# Designing a nanobody against alpha tubulin

The target is the tubulin alpha chain from Protostomia: MRECISVHIGQAGVQIGNACWELYCLEHGIQPDGQMPSDKTLGGGDDSFNTFFSETGAGKHVPRAVFVDLEPTVVDEVRTGTYRRLFHPEQLITGKEDAANNYARGHYTIGKELVDVVLDRVRKLADQCTGLQGFLIFHSFGGGTGSGFTSLLMERLSVDYGKKSKLEFSIYPAPQVTATVTSNT

The starting nanobody, numbered sequentially along its chain: QVQLVESGGGSAQPGGSLRLSCAVSGSSSNVFSFGWFRQAPGKQRELVARIFAFGGFTNYADSVKGRFTISRDNGWNTVYLQSNSLKPEDSAVYYCNVIRISIRRISLEAYWGQGTQVTVSS

Predicted starting complex, target first:
Amino acid sequence: MRECISVHIGQAGVQIGNACWELYCLEHGIQPDGQMPSDKTLGGGDDSFNTFFSETGAGKHVPRAVFVDLEPTVVDEVRTGTYRRLFHPEQLITGKEDAANNYARGHYTIGKELVDVVLDRVRKLADQCTGLQGFLIFHSFGGGTGSGFTSLLMERLSVDYGKKSKLEFSIYPAPQVTATVTSNT
Amino acid sequence: QVQLVESGGGSAQPGGSLRLSCAVSGSSSNVFSFGWFRQAPGKQRELVARIFAFGGFTNYADSVKGRFTISRDNGWNTVYLQSNSLKPEDSAVYYCNVIRISIRRISLEAYWGQGTQVTVSS
Repeated sequence: MRECISVHIGQAGVQIGNACWELYCLEHGIQPDGQMPSDKTLGGGDDSFNTFFSETGAGKHVPRAVFVDLEPTVVDEVRTGTYRRLFHPEQLITGKEDAANNYARGHYTIGKELVDVVLDRVRKLADQCTGLQGFLIFHSFGGGTGSGFTSLLMERLSVDYGKKSKLEFSIYPAPQVTATVTSNT
Repeated sequence: QVQLVESGGGSAQPGGSLRLSCAVSGSSSNVFSFGWFRQAPGKQRELVARIFAFGGFTNYADSVKGRFTISRDNGWNTVYLQSNSLKPEDSAVYYCNVIRISIRRISLEAYWGQGTQVTVSS
């Protein structure tokens, strides 16, 4: 089984995350509360939804994802939105203040405290995987959250998951998106 | 300007095969996924297969699993659907789809081809 863990970082990463998880739910017939009425194989055969979703004992399909921002505004919209019941609350991680477009604050100061929380949640997701392929990282260029925190997280993921691939979707505030594949193998 | 042109449609006998191709022009950057959809007369358009830009992950409709295979070239300029063991129920117009990440809207945007007819008859 080939699972993938998604990490949605900052305003742009979270906004793309909302669109991605809506698409995944619609294609697999997963309702906003995580129920999948057509799922007949509890405890699970090798279904295509298992790439992106884990399944609880109660039949809830939970995204293999973490949403994170250094300040709460954008993630709070997920907490109150249509898909608020899809995610476990611990998947939605916020700090108390933004890094103010300062790479060093996001990388070295306020980001250090939050990164351990994110890594702990990622570990829990990874422990549910039987064949984790790697990570998708959605973030923006620039700012403390978009680049400083992301850089710190990528360093820590490389240490903890050395052989797993990491694919970045870097959403640049100017006119282009860059997809970058990183592999430690 | 993203443009998609499907080819390879036509008539087949039950149990036969067709290979559909989709040529993508205009841009290969920021692609999230390619997909094949189909629409029979009087029915809603339905997903047949999707391939994601990341990891080569795929998703297939249950009705085509084991019979159809989506693939793409390394440059993401062409997407294929190898359609084996065809059934009359597979008769439809087949549409190529690409989903891209929109920088301006910070969202997913879908683009569609004009379609190619597949007819499976006795």

Every structure and outcome described here is a computational prediction, and none has been measured.

1. What do G56R and N59A do together? Both lie in the binder's CDR2 loop, where Gly56 grazes the target's Arg2 and Asn59 hydrogen-bonds to its Glu27 and Ser48. The modelled interface deteriorates, so the starting design stays. The binder shifts, Arg56 only skims Arg2 and Gln133, and Ala59 rests on Thr51. Alanine cannot make the old side-chain hydrogen bonds, which may matter, though either mutation could be responsible.

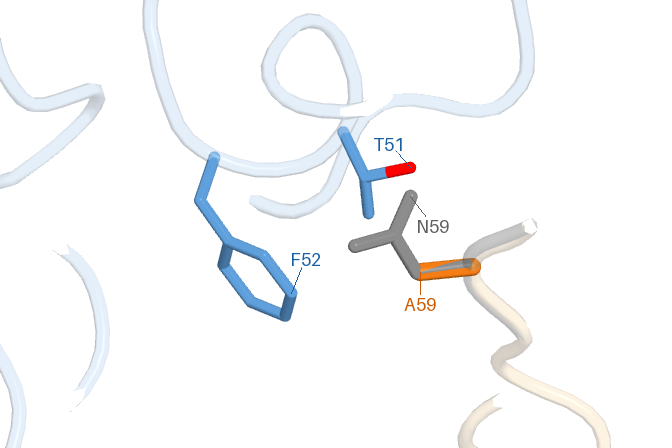
N59A near the target's Thr51 and Phe52, with the old binder laid onto the new pose; old side chains are gray, new ones orange and target residues blue. These views use one predicted model apiece and draw its polar contacts as dashes; the description keeps to bonds found in a majority of the models.

2. Can methionine stand in for an aromatic ring in CDR1? F32M replaces the binder's Phe32, which sits against the target's Cys20, Leu23, Tyr24 and Phe138. The predicted loss is large, and the mutation is dropped. No reliable pose emerges. Methionine is hydrophobic too, so this patch probably needs the broad, rigid shape of the ring.

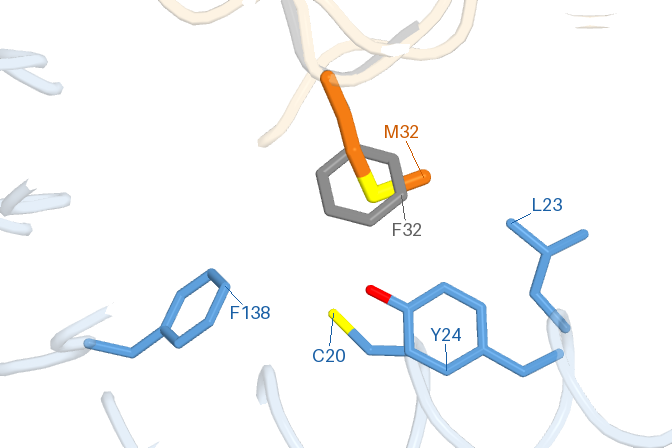
F32M laid onto the earlier design's pose, with the target's Cys20, Leu23, Tyr24 and Phe138.

3. What about adding a charge nearby? S29D changes Ser29 in CDR1, which has no consistent contact with the target. The variant is predicted to bind better and becomes the best design so far. Asp29 only brushes the target's Val177, too little to explain the gain.

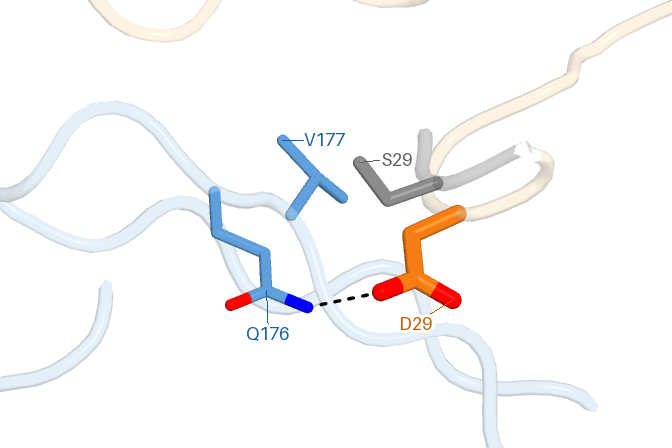
S29D beside the target's Gln176 and Val177.

4. How does the binder respond to G55L and I103V? Gly55 in CDR2 makes a backbone hydrogen bond to the target's Arg2, while Ile103 in CDR3 lies against Ile171, Tyr172, Pro173 and Val177. The modelled interface improves, and both mutations join S29D. Leu55 keeps the backbone bond and adds packing against Gln133 and Ser165, while the smaller Val103 retains Ile171 and Val177. Filling space that glycine left empty is a plausible benefit, but neither mutation is tested alone.

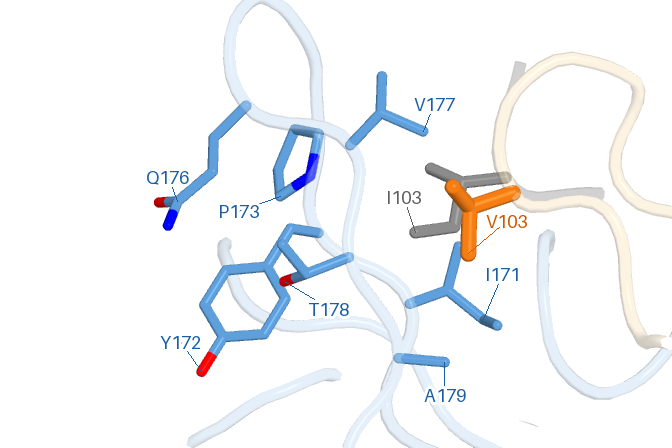
I103V beside the target's Ile171, Tyr172, Pro173 and Val177.

5. Will a shorter polar side chain serve at position 59? N59S replaces the binder's Asn59, which now leans on the target's His28 and Ser48 and hydrogen-bonds to the latter. The result is a predicted loss, and asparagine stays. Ser59 keeps the hydrogen bond but not the packing, suggesting that asparagine's reach matters along with its polarity.

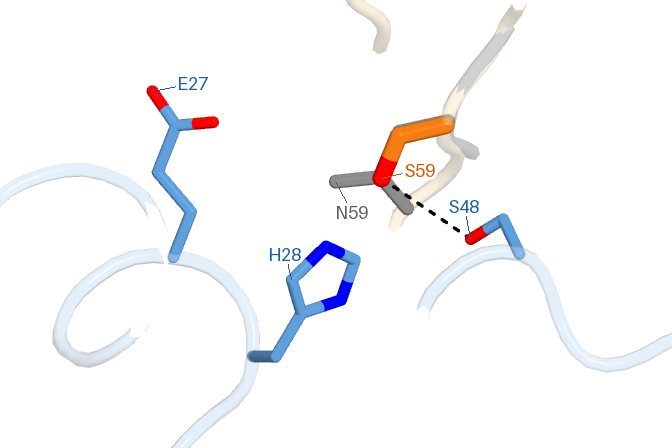
N59S with the target's Glu27, His28 and Ser48.

6. Is the ring at position 54 replaceable? F54M alters Phe54 in CDR2, which nestles against the target's strand residues Cys4, Gly134, Phe135 and Leu136, along with Ser165 and Leu167. This variant is predicted to bind far worse and is set aside. Met54 finds no stable contact, the binder moves, and its Leu55 leaves Gln133 and Ser165. The ring appears to anchor the loop in a way a flexible chain cannot.

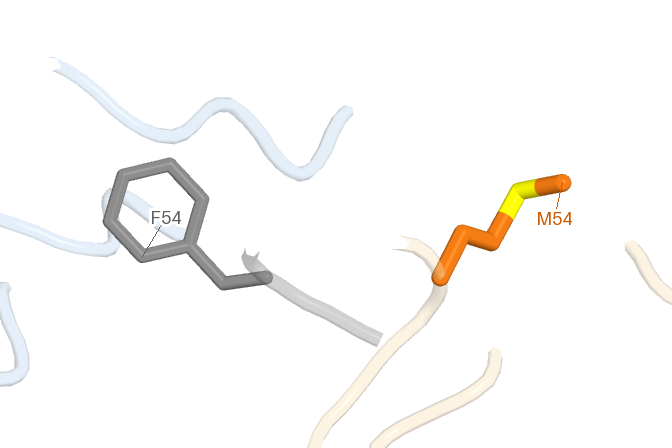
F54M with the old binder laid onto the new pose and no target residue close enough to draw.

7. What happens when F32N accompanies F54M? In the best design so far, Phe32 contacts the target's Cys20, Tyr24, Phe138 and Phe169, and Phe54 occupies the site around Leu136. The modelled interface deteriorates sharply, so both rings stay. The binder has no convincing placement. Asparagine is probably a poor match for such a hydrophobic patch, but F54M is already damaging alone, so the share due to F32N is unknown.

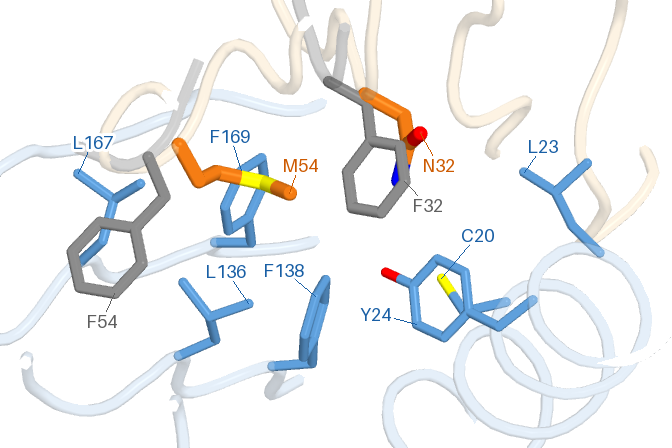
F32N and F54M with the target's Cys20, Tyr24, Leu136, Phe138 and Phe169.

8. How does CDR1 fare with N30D and F32V? The binder's Asn30 has no regular partner at this stage, while Phe32 fills the space between the target's Tyr24 and Phe138. A large predicted loss follows, and neither mutation is kept. Asp30 just reaches Phe169, and Val32 holds no lasting contact. Valine is likely too short, consistent with the other replacements of this ring, although the added charge could contribute.

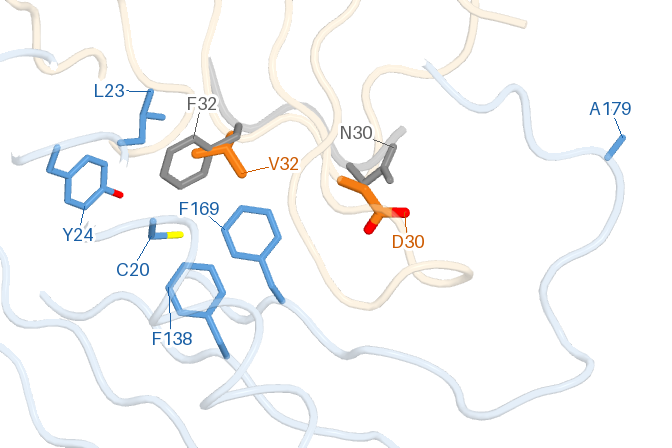
N30D and F32V with the target's Cys20, Tyr24, Phe138 and Phe169.

9. Can CDR3 take the longer side chains of I99M and I101K? The binder's Ile99 touches the target's Leu23, and Ile101 lies against Ile16, Phe138 and Phe169. Predicted binding is far worse, and the pair is discarded. No dependable pose is found. Burying a charged lysine among hydrophobic residues would be costly, making I101K the likelier cause, though the mutations are not separated.

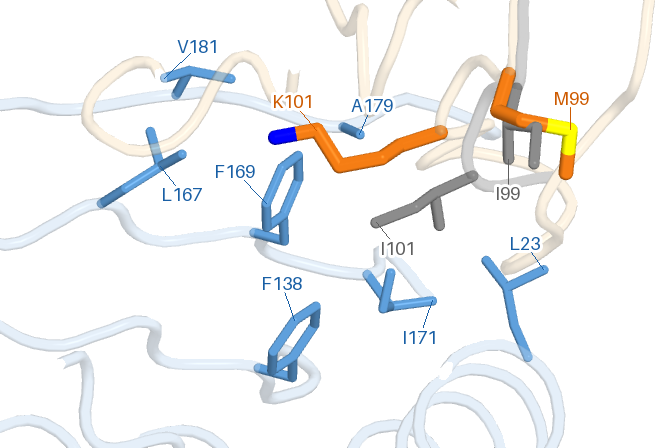
I99M and I101K laid onto the earlier design's pose, with the target's Leu23, Phe138 and Phe169.

10. What if CDR3 stays hydrophobic but gets smaller? I101V trims the binder's Ile101, next to the target's Ile16, Phe138 and Phe169, and L108V trims Leu108, which rests on the helix residues Ala19, Cys20 and Leu23. The predicted loss is again large, and the longer residues remain. The complex has no trustworthy pose. One or both valines may leave a gap in a closely fitted surface.

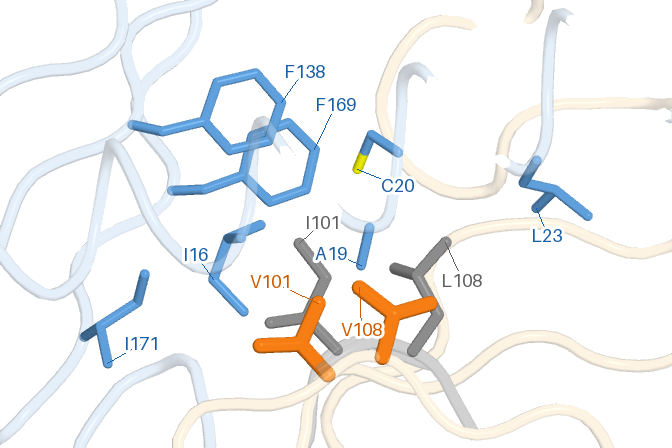
I101V and L108V with the target's Ile16, Ala19, Cys20, Leu23 and Phe138.

11. What comes of F52L and F54H in CDR2? The binder's Phe52 meets the target's Tyr24 and the target's own Phe52, while the binder's Phe54 sits around Cys4 and Leu136. The modelled interface deteriorates badly, and the pair is dropped. In a shifted pose, Leu52 loses Tyr24 and picks up Leu136, and His54 touches only Leu167 and Ala179. Histidine's smaller, more polar ring may suit the site poorly, though F52L could share the blame.

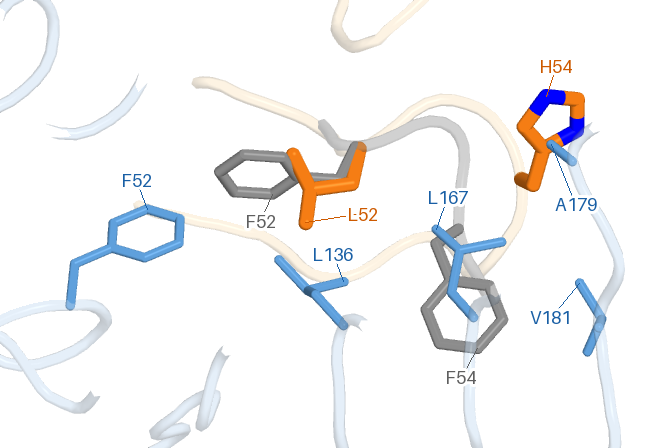
F52L and F54H near the target's Phe52, Leu136, Leu167 and Ala179, with the old binder laid onto the new pose.

12. Does it matter where a side chain branches? L108I swaps the binder's Leu108, lying on the target's Ala19, Cys20 and Leu23, for its isomer. The variant is predicted to bind far worse, so leucine stays. Ile108 touches the same residues, but the binder's Arg50 loses its packing on Glu27 and Asn59 its hydrogen bond to Ser48. Branching next to the backbone, shared by valine, may disturb the fit, though the local contacts do not explain so large an effect.

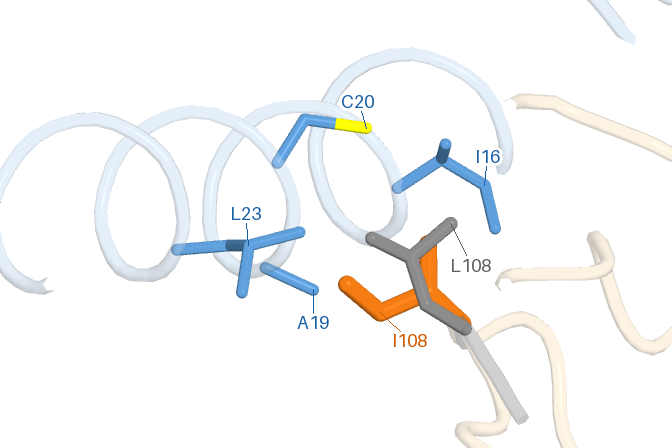
L108I against the target's Ile16, Ala19, Cys20 and Leu23.

13. How do L55I and N59T affect CDR2? Leu55 bonds through its backbone to the target's Arg2 and contacts Gln133 and Ser165, while Asn59 engages His28 and Ser48. There is a large predicted loss, and neither is carried forward. The binder shifts, taking Ile55 to Leu167 and Val181 and Thr59 to Thr51, without either old hydrogen bond. Its Asp62 also approaches the target's like-charged Asp47. Those lost bonds and the repulsion may all contribute.

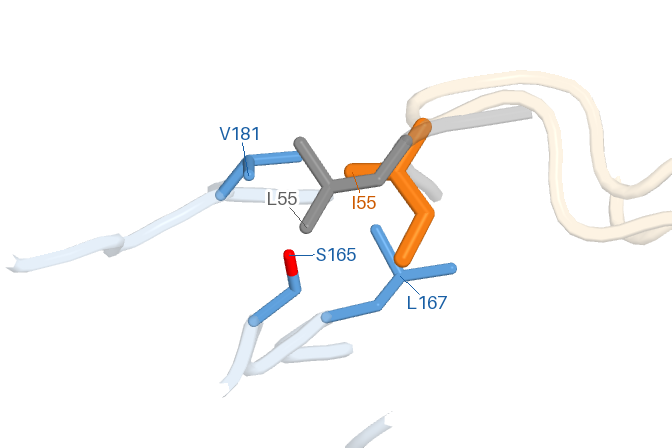
L55I near the target's Ser165, Leu167 and Val181, with the old binder laid onto the new pose.

14. What do two tyrosines, F52Y and I106Y, do? The binder's Phe52 contacts the target's Tyr24 and Phe52, and Ile106 in CDR3 lies along the helix at Ala12, Gln15 and Ile16. The modelled interface improves, making this the best design so far. Tyr52 keeps both aromatic partners, while Tyr106 covers Gln11, Ala12 and Gln15 and makes a backbone-to-backbone hydrogen bond with Ile16. The binder's Asp29 and Asn30 also settle against Gln176, although Phe32 and Phe54 give up some packing. Wider coverage of the helix may help, but the gain belongs to the pair.

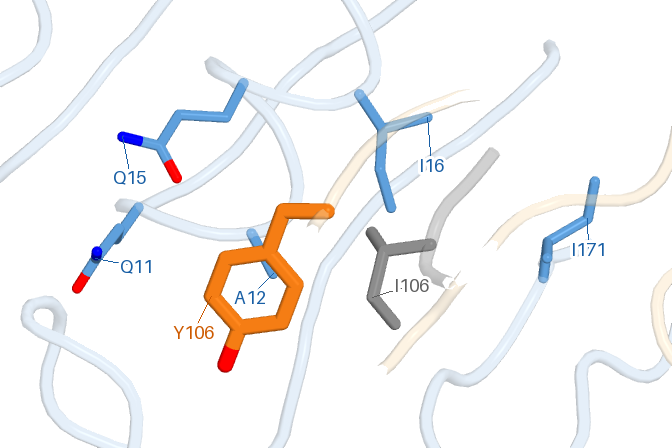
I106Y along the target's Gln11, Ala12, Gln15 and Ile16.

15. What is the effect of T58S with I99E? Thr58 in CDR2 has only a glancing contact with the target's Ser48, and Ile99 in CDR3 rests on Leu23. Predicted binding is essentially unchanged, and the design from step 14 stays. Ser58 has no steady partner and Glu99 merely skims Leu23, while the binder's Arg50 reaches Leu23 and Tyr52 hydrogen-bonds to Glu27. Both positions seem peripheral, or the new contacts make up for what is lost.

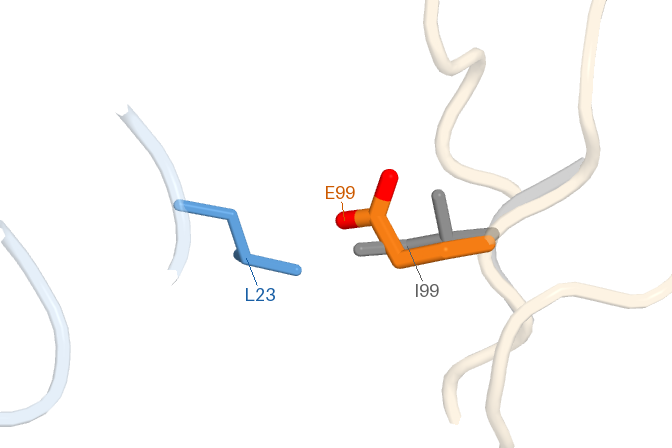
I99E beside the target's Leu23.

16. Can a neutral residue do the job of Arg50? R50Q replaces this CDR2 arginine, which lies against the target's Glu27 and forms a salt bridge with it. The modelled interface deteriorates greatly, and arginine is retained. Gln50 and Tyr52 both hydrogen-bond to Glu27, but the binder's Tyr106 loses its backbone bond to Ile16. Neutral hydrogen bonds apparently cannot replace the charge pairing and packing of arginine.

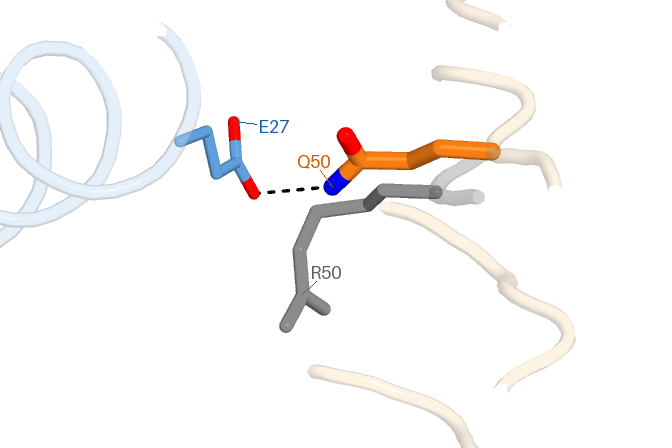
R50Q facing the target's Glu27.

17. What follows from Y52L and F57S in CDR2? The binder's Tyr52 touches the target's Tyr24 and Phe52, and Phe57 spans Arg2, Cys4, Thr51 and Gln133. The variant is predicted to bind worse and is not kept. Leu52 loses Tyr24, as in step 11, and Ser57 only grazes Thr51. Smaller side chains probably leave this surface underfilled, though their separate effects are unknown.

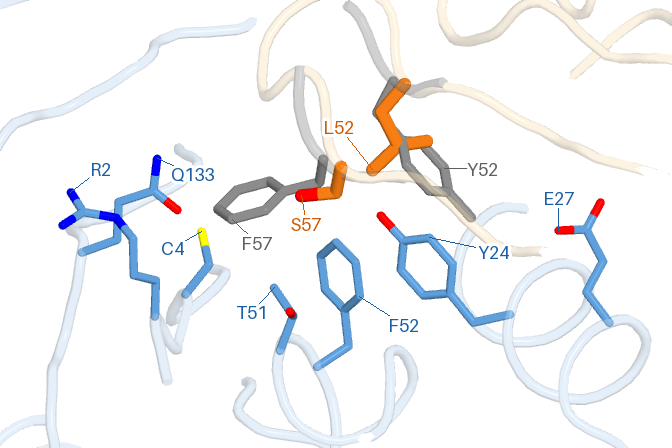
Y52L and F57S with the target's Arg2, Cys4, Tyr24, Thr51, Phe52 and Gln133.

The best design overall comes from step 14 and carries S29D, F52Y, G55L, I103V and I106Y. It has a confidently modelled interface and is predicted to bind far better than the starting nanobody.

Its sequence: QVQLVESGGGSAQPGGSLRLSCAVSGSSDNVFSFGWFRQAPGKQRELVARIYAFLGFTNYADSVKGRFTISRDNGWNTVYLQSNSLKPEDSAVYYCNVIRISVRRYSLEAYWGQGTQVTVSS

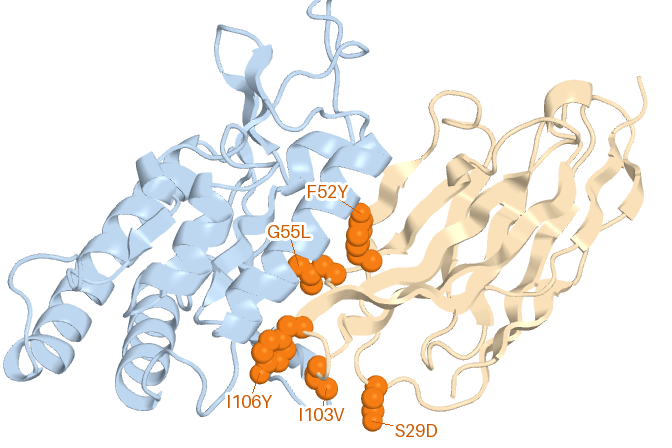
The final complex, with the target pale blue, the binder pale orange and the side chains that differ from the start shown as orange spheres.

The predictions favor a binder that fills this target's hydrophobic surface with closely fitting side chains. The clearest preferences are for phenylalanine at binder position 32, against the target's Cys20, Leu23, Tyr24 and Phe138, phenylalanine at 54, against Cys4, Leu136 and Phe169, and leucine at 108, on the helix around Ala19. Among polar contacts, they favor arginine at 50 to pair with the target's Glu27 and asparagine at 59 to reach His28 and Ser48.

Paired mutations give less certain support to aromatic rings at binder positions 52 and 57, leucine at 55, isoleucine at 101, valine at 103 and tyrosine at 106. Aspartate at 29 is favored for unclear reasons, and positions 58 and 99 appear to allow some freedom. The models argue against replacing the anchoring rings with flexible, small or polar residues, neutralizing Arg50, and probably burying a charge at 101. Even a swap as modest as leucine to isoleucine can bring a large predicted loss here.